# Editing a minibinder against a LuxR-family regulator

The target is a LuxR-family transcriptional regulator from Bacteroidota, or possibly one domain of it: MTDEHRIQQRLAEIAAVADSMPGVVIVLNDDCRRVLYMSARGLAELGTTLAEVTALGEEYYARYFNPDEAHEYVPKVVGLLERNDLSYTVTFFQQVRTGPQGCFELHLSTARVLLQGQQGRPLLTICLSCRIDPDSHITTKVQRLLDENTFLRAHAARFAGLTKRERQVLAGISRGLSSGELAEALFISAQTVDTHRRNLRQKLQTTSAFELGQYARAFDLI

The starting binder is an 85-residue helical minibinder: MSEDEEFERSVFSIVWKIDRWFKYGSRELKRLLEEFFKKHGFSDEELEELYEGRSRKLLKKYWRIYKKYEKEIERIEREVRERER

A model of the two together, with the target as the first chain:
């Protein structure tokens, strides 16, 4: 039996039961750069067809997943293929969207090599992906942690440029303190606080209260 | 399509290449690729940060070099693979 025939047989076996699974079943080719099968639940969630998603090849990742997270799970998939052990699995979170303009939703995904060729190389990888209830208190916490880790890594250089006083002022701003309240808390003049507010905003390249809050949370200024 | 959009569509592929070469590549492959990227403007510190830090700025810098010299980089990988066969 040729490897091509073994691939088609295994895809047919998966397809026969995949829609009974409570999550989305995805089968990927030998280097995980092409979707070969996705269950109906997954196709509906992404708003696509199997033919369309297969035609994307590796563009599948850019279209449906958050590129800011590539460093979190791509190494796990690379390691899965290099290890090439049918009993080994990887598990990771992914933010999935229904298209370039769709909102990201949190999934928990697990994957393993499903089929090896007659010479031992990987031929198929299977992934099971489950949408985590978006209304769950736990989903909100997990999403916040992922966003904060992404922000931390993207903005570490700017944050490192802040002085100790600028960090203290940033923390106070993020808690809603006025310049007068900060001046009293830090035992400095309100004019000095205003200078620190101006300097930190210039160094962080933002005046947005939301983004200043992201800095305070990501870098643990509370 | 803007350069920023083209880069964003390439991020998964680029992270894949970096992780595979610098984590699972042979010592010789890693050495030759590091020499290549240093020749084209990377410092030792930037390469370490690229490998571990996931800096968006450095990832984009890597992508530009890879895009410009793709054939030469692929030749390096092929030659090492053949020598180590």
């Amino acid at each position: 039996m040729t490897d091509e025939h073994r691939i088609q047989q295994r895809l047919a076996e998966i397809a026969a039961v995949a829609d009974s699974m409570p999550g989305v079943v995805i089968v990927l080719n030998d280097d995980c750069r092409r979707v070969l099968y996705m269950s109906a639940r997954g196709l509906a969630e992404l708003g696509t067809t199997l033919a369309e998603v297969t035609a994307l090849g590796e563009e599948y990742y850019a279209r449906y997943f958050n590129p800011d997270e590539a460093h979190e799970y791509v190494p796990k998939v690379v390691g899965l293929l290099e290890r090439n052990d049918l009993s080994y699995t990887v598990t990771f979170f992914q933010q999935v969207r229904t298209g370039p303009q769709g909102c990201f939703e949190l999934h928990l995904s697990t994957a393993r090599v499903l089929l090896q060729g007659q010479q031992g190389r990987p031929l198929l990888t299977i992934c099971l992906s489950c949408r985590i209830d978006p209304d769950s208190h736990i989903t909100t916490k997990v999403q916040r942690l992922l966003d904060e880790n992404t922000f931390l890594r993207a903005h570490a250089a700017r944050f490192a440029g802040l002085t100790k006083r600028e960090r203290q002022v940033l923390a106070g701003i993020s808690r809603g303190l006025s310049s007068g309240e900060l001046a009293e808390a830090l035992f400095i003049s309100a004019q000095t606080v205003d200078t620190h507010r101006r300097n930190l905003r210039q160094k962080l390249q933002t005046t947005s209260a939301f983004e200043l809050g992201q800095y305070a949370r990501a870098f643990d200024l509370i | 399509m803007s350069e920023d959009e083209e880069f964003e569509r390439s991020v998964f592929s680029i992270v894949w290449k970096i992780d595979r070469w610098f984590k699972y590549g042979s010592r010789e492959l890693k050495r030759l690729l590091e020499e290549f990227f240093k020749k084209h403007g990377f410092s030792d510190e930037e390469l370490e940060e690229l490998y571990e830090g996931r800096s968006r700025k450095l990832l984009k810098k890597y992508w530009r070099i890879y895009k410009k010299y793709e054939k030469e980089i692929e030749r390096i990988e092929r030659e090492v693979r053949e020598r180590e066969r």

The site is mostly helical. Target residues Tyr61, Phe65, Pro67, Ala70, Tyr73, Val74, Pro75 and Val78 form a largely nonpolar surface, bordered by acidic Glu58, Glu59, Asp68 and Glu82 and by basic Arg33 and Arg153. The binder lays its first helix across this surface. All structures and binding effects here are computed rather than measured, and may be mistaken.

Each round edits the parent sequence, meaning the best design so far, and is judged against it.

## Round 1: R75E

R75E leaves predicted affinity about the same, so the parent sequence stays. Binder position 75, in helix 4, makes no lasting target contact as arginine or glutamate, which probably explains why it tolerates a charge reversal.

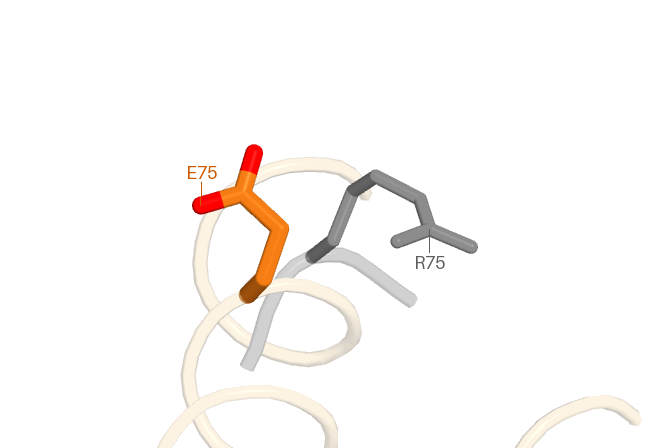
R75E, old side chain in gray and new in orange, with no target residue (blue in close-ups) near enough to draw. These views use one predicted model apiece and draw its polar contacts as dashes; only those that persist from model to model count as bonds in the text.

## Round 2: K17L+R20A

K17L+R20A is expected to reduce affinity sharply and is dropped. In the binder's first helix, Lys17 sits near the like charge of target Arg33, while Arg20 rests on target Val78 and forms a salt bridge with Glu82. Removing a repulsion sounds helpful, yet the variant cannot be placed reliably, and the two effects cannot be separated.

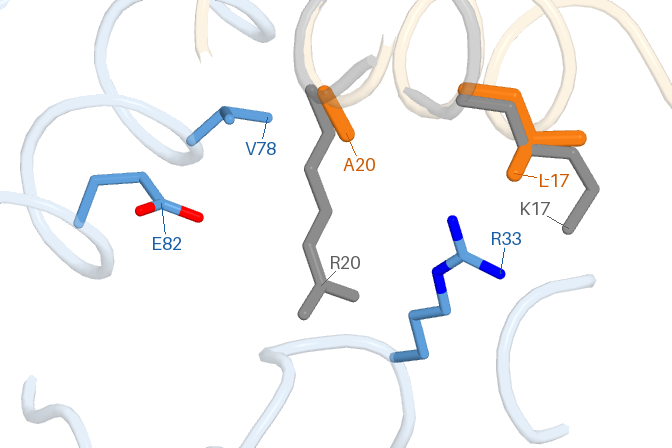
K17L+R20A with target Arg33, Val78 and Glu82.

## Round 3: E8L+R9A

With E8L+R9A, predicted affinity falls steeply, and the parent sequence stands. Binder Glu8 only grazes target Ala62 and Pro67, whereas its neighbor Arg9 pairs with target Glu59. The variant has no dependable binding mode. Losing a positive charge beside an acidic patch may contribute, but so may the new leucine.

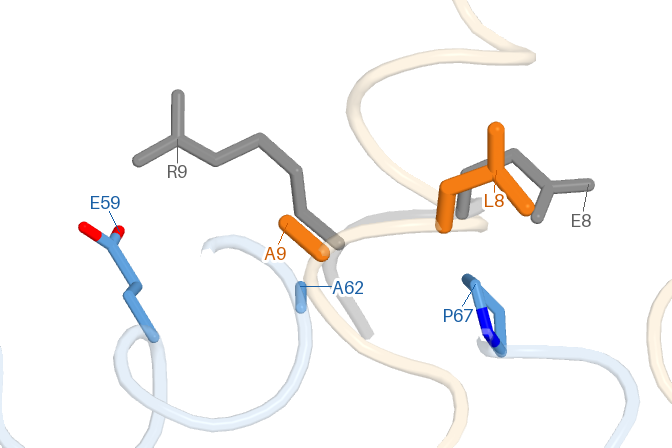
E8L+R9A beside target Glu59, Ala62 and Pro67.

## Round 4: F12I

F12I underperforms badly in silico and is discarded. Binder Phe12, in helix 1, nestles among target Tyr61, Ala62, Phe65, Asn66, Pro67, Ala70, Tyr73 and Val74. With isoleucine, no convincing complex emerges. Being hydrophobic seems insufficient: a shorter, branched side chain probably cannot fill the space that a flat ring does.

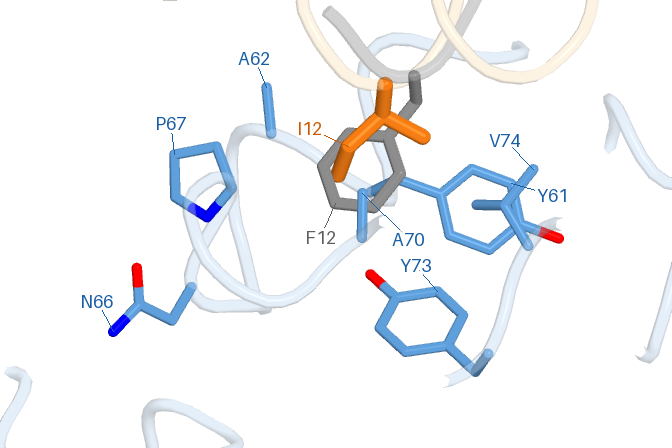
F12I among target residues including Tyr61, Pro67 and Tyr73.

## Round 5: R9K+D19M

The modelled interaction is essentially unchanged by R9K+D19M, and neither edit is kept. Binder Lys9 gives up the bridge to target Glu59 and merely brushes Ala62. Binder Met19 adds target Val78 to the Pro75 contact that aspartate makes, while binder Arg20 loses its bridge to target Glu82. Extra nonpolar contact may offset the lost charge pairs, or those pairs may be worth little.

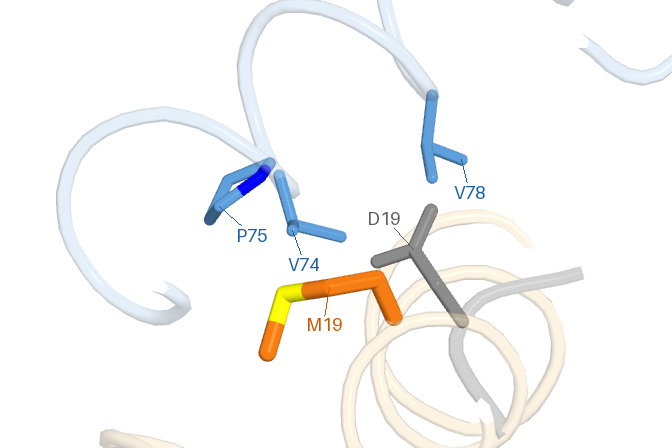
D19M with target Val74, Pro75 and Val78.

## Round 6: Y24R

Y24R performs about as well in silico as the parent sequence, which is retained. Binder Tyr24, late in helix 1, lies against target Val78, Gly79 and Glu82. Arginine keeps the Val78 contact, hydrogen-bonds to the target's Pro75 backbone and pairs with Glu82. Binder Arg54 also gains a hydrogen bond to target His71. However, binder Arg20 loses its own Glu82 bridge, so the change may amount to a trade.

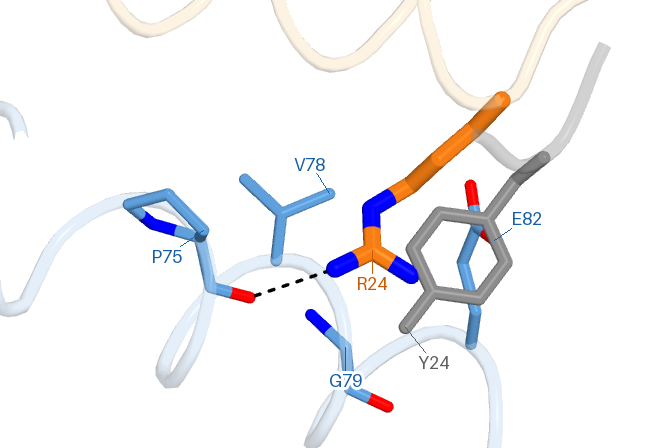
Y24R against target Pro75, Val78, Gly79 and Glu82.

## Round 7: R9A+F12L

The R9A+F12L variant is expected to be a much weaker binder and is set aside. It removes both the charge facing target Glu59 and the ring in the pocket around target Tyr61, and its placement becomes uncertain. Round 4 makes the missing ring a plausible cause, though neither edit is tested alone.

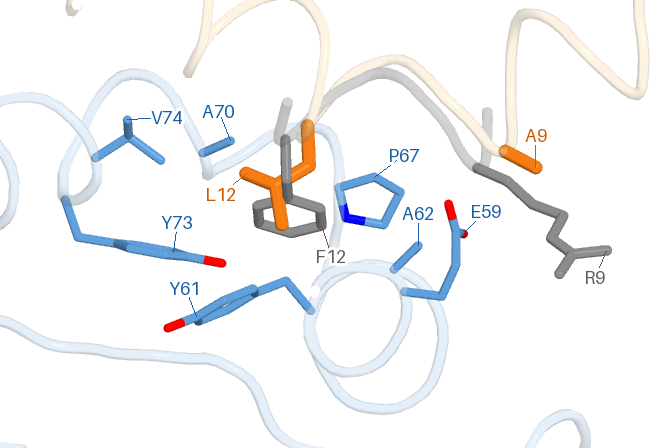
R9A+F12L near target Glu59, Tyr61, Pro67 and Tyr73.

## Round 8: F12Q+R54A

F12Q+R54A makes the modelled interaction far weaker and is rejected. Binder Arg54, in a loop, scarcely reaches target Arg153, whereas binder Phe12 is closely surrounded by the target. No trustworthy arrangement is found for the variant. Polar glutamine in a mostly nonpolar pocket is the likelier problem.

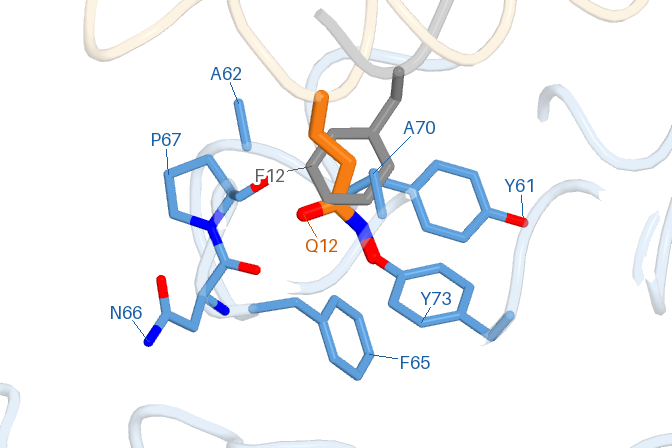
F12Q amid target Tyr61, Phe65, Pro67 and Tyr73.

## Round 9: R9L+R54H

Predicted affinity falls with R9L+R54H, so the parent sequence stays. Binder Leu9 cannot pair with target Glu59 and only skims Ala62. Binder His54 settles against target Arg153, and binder Trp16 picks up target Arg33. Since the lysine variant of round 5 holds level without the bridge, positive charge at position 9 may matter more than the pairing itself, although histidine could also be responsible.

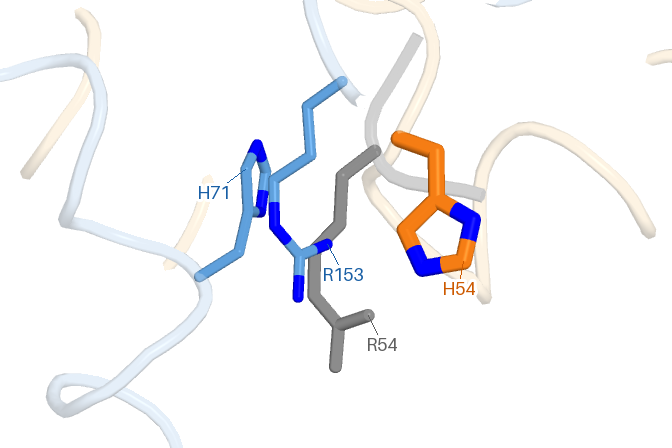
R54H with target His71 and Arg153.

## Round 10: R20W

R20W is expected to reduce affinity greatly and is not kept. Binder Arg20 touches target Val78 and pairs with Glu82; with tryptophan, the complex cannot be modelled confidently. That bridge disappears without a net penalty in rounds 5 and 6, so its loss is a poor explanation. A bulky, rigid ring may fit badly where a flexible, charged chain is accommodated.

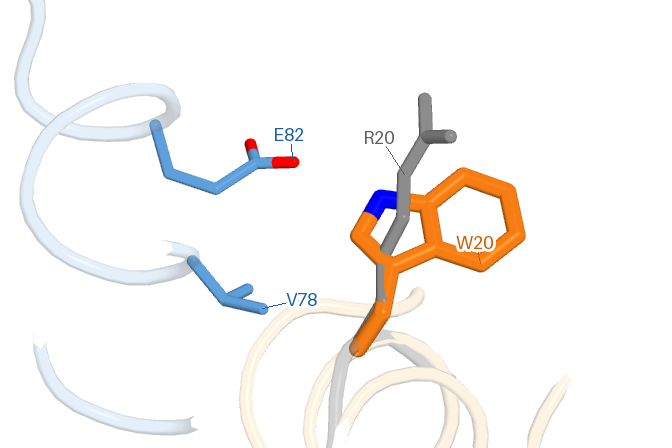
R20W laid onto the parent sequence's pose, with target Val78 and Glu82.

## Round 11: S13R

With S13R, predicted affinity rises, and the variant becomes the parent sequence. Binder Ser13, in helix 1, hardly reaches target Glu58, but the longer, positive arginine forms a salt bridge with it. Arginine also approaches the like charge of target Arg33, and the attraction apparently outweighs that repulsion.

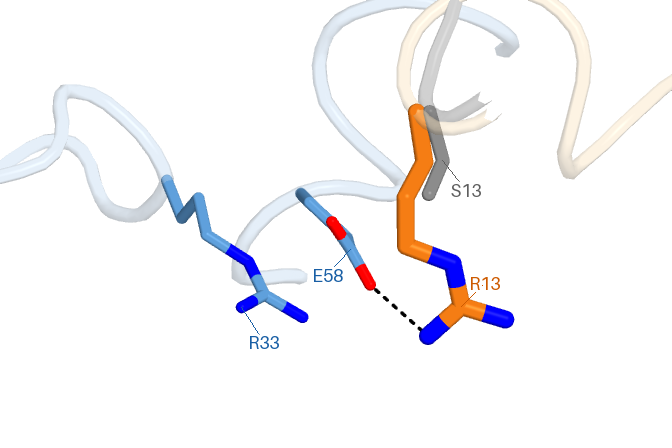
S13R with target Arg33 and Glu58.

## Round 12: F12N+D19L

F12N+D19L heavily underperforms the new parent sequence in silico and is dropped. Small, polar asparagine replaces the ring beside target Tyr61 and Tyr73, while leucine replaces binder Asp19, which now touches target Pro75 and Val78. The resulting geometry is unreliable. The tolerance for methionine at 19 in round 5 points suspicion toward position 12.

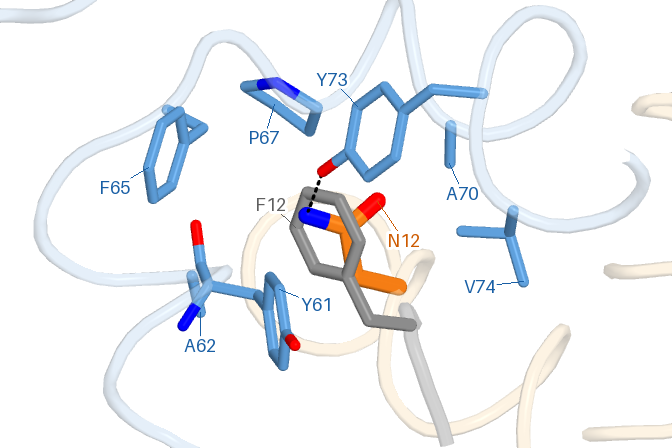
F12N among target Tyr61, Phe65, Ala70 and Tyr73.

## Round 13: F12Y+R13Q

The modelled interaction gets much weaker with F12Y+R13Q, and neither edit survives. Binder Tyr12 keeps most pocket contacts, loses target Phe65, and hydrogen-bonds to target Tyr73 and the Asn66 backbone. Binder Gln13 touches target Glu58 without a salt bridge. That lost pairing may hurt, as may stripping water from the tyrosine hydroxyl, a cost that new hydrogen bonds do not always repay.

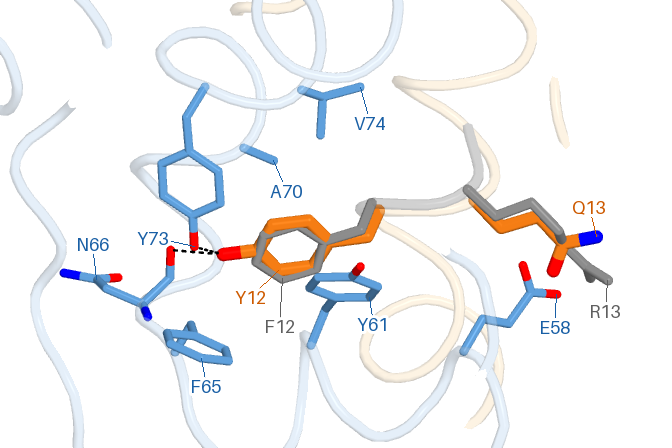
F12Y+R13Q with target Glu58, Tyr61, Asn66 and Tyr73.

## Round 14: W16F+R20F

W16F+R20F is expected to give a far weaker binder, leaving the parent sequence in place. Binder Trp16, in helix 1, covers target Val74, Val77, Val78 and Leu81, and binder Arg20 meets Val78 and Glu82 a turn later. The variant finds no clear seat on the target. This echoes the aromatic replacement at 20 in round 10, so it says little about position 16.

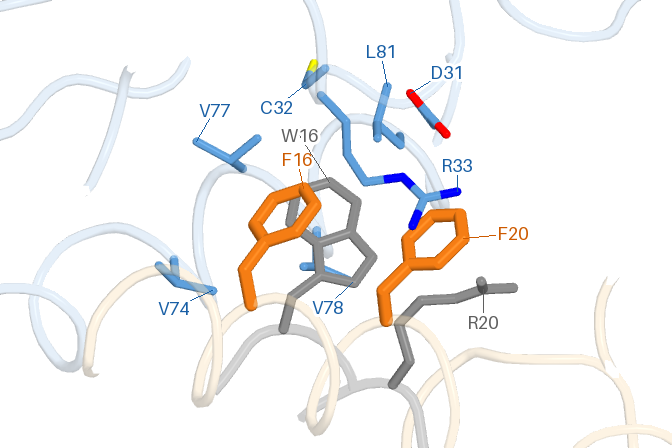
W16F+R20F near target Arg33, Val74, Val77, Val78 and Leu81.

## Round 15: F12W+R54L

Predicted affinity falls a long way with F12W+R54L, which is discarded. In the parent sequence, binder Arg54 now leans on target His71 and Arg153, despite the latter's like charge. The variant's contacts cannot be read with confidence. Tryptophan may be too large for the pocket holding binder Phe12, though the loop edit could contribute.

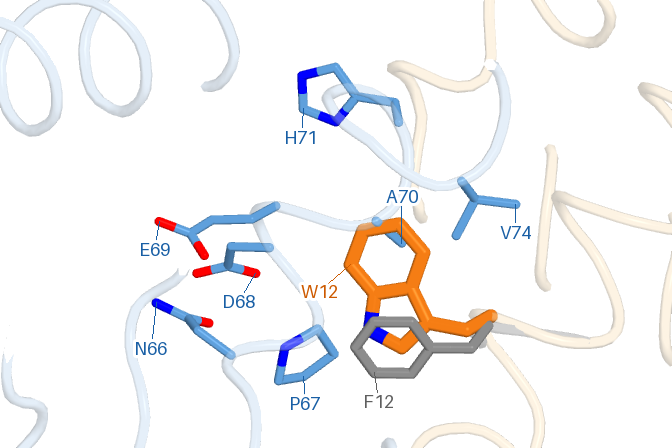
F12W laid onto the parent sequence's pose, near target Asn66, Pro67, Ala70 and Val74.

## Round 16: F12Y+G53Q

F12Y+G53Q underperforms by a wide margin in silico and is rejected. Binder Gly53, in a loop, lightly touches target His71, and the variant yields no credible complex. Tyrosine again appears in a large predicted loss, suggesting that the pocket disfavors its hydroxyl. It is never tested alone, however, and replacing a flexible glycine can strain a loop.

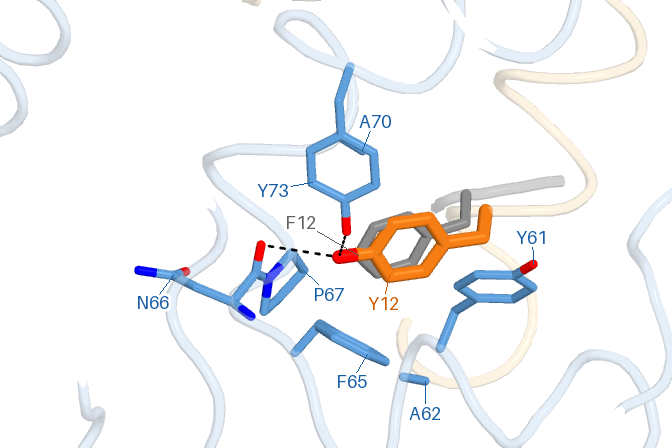
F12Y with target Tyr61, Phe65, Asn66 and Tyr73.

## Round 17: W16F+D19S

W16F+D19S is expected to enhance affinity, and both edits join S13R in the parent sequence. Binder Phe16 keeps target Val74, Val77 and Val78 and exchanges Leu81 for Tyr61. Binder Ser19 touches target Pro75 and Val78, as aspartate does. Elsewhere, binder Arg13 gains a bridge to target Glu59, binder Tyr24 hydrogen-bonds to the target's Pro75 backbone, and binder Arg20 loses its bridge to target Glu82.

The smaller ring may fit better, and an uncharged residue may suit the nonpolar surface, but neither edit can be credited alone. The result also suggests that R20F drives the loss in round 14.

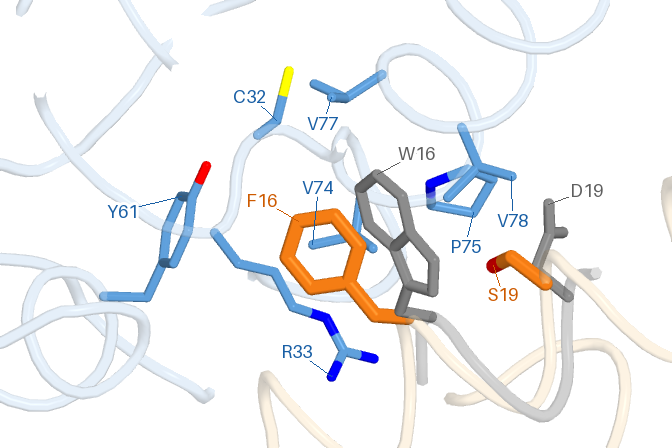
W16F+D19S against target Tyr61, Val74, Pro75, Val77 and Val78.

## Round 18: L32A+E70K

The modelled interaction gets stronger with L32A+E70K, and both edits are kept. Binder positions 32, in helix 2, and 70, in helix 4, have no persistent target contact before or after. Binder Ser19 loses its contact with target Pro75, but the contacts do not explain the gain.

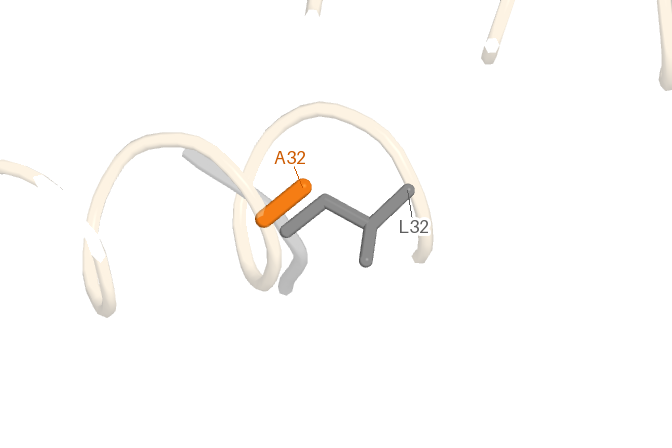
L32A, with no target residue near enough to draw.

## The final design

The best design carries S13R+W16F+D19S+L32A+E70K, has a confidently modelled interface, and is expected to be a much stronger binder than the start.

Its sequence is: MSEDEEFERSVFRIVFKISRWFKYGSRELKRALEEFFKKHGFSDEELEELYEGRSRKLLKKYWRIYKKYKKEIERIEREVRERER

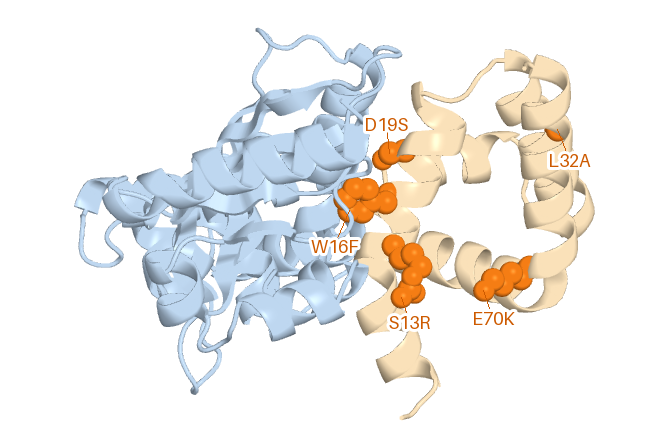
The final complex, target in pale blue and binder in pale orange, with side chains that differ from the start as orange spheres.

## What this target wants from a binder

The predictions favor a helix with a nonpolar face centered on binder Phe12, in the pocket lined by target Tyr61, Phe65, Pro67 and Tyr73. Binder Val11, Val15, Phe16 and Tyr24 extend that face from target Pro67 to Val78. Phenylalanine at 16 is favored together with a small, neutral serine at 19.

Around this core, they favor positive side chains facing the target's acids: binder Arg13 with Glu58 and Glu59, binder Arg9 with Glu59, and the untested binder Arg56 with Asp68. Binder Ala32 and Lys70 help as a pair, for reasons that remain unclear.

The predictions argue against replacing binder Phe12, since every variant that does so fares far worse, although only isoleucine is tested alone. They also favor keeping binder Arg20 and avoiding aromatic rings there, even though its final contacts, limited to the nearby like charge of target Arg33, do not show why.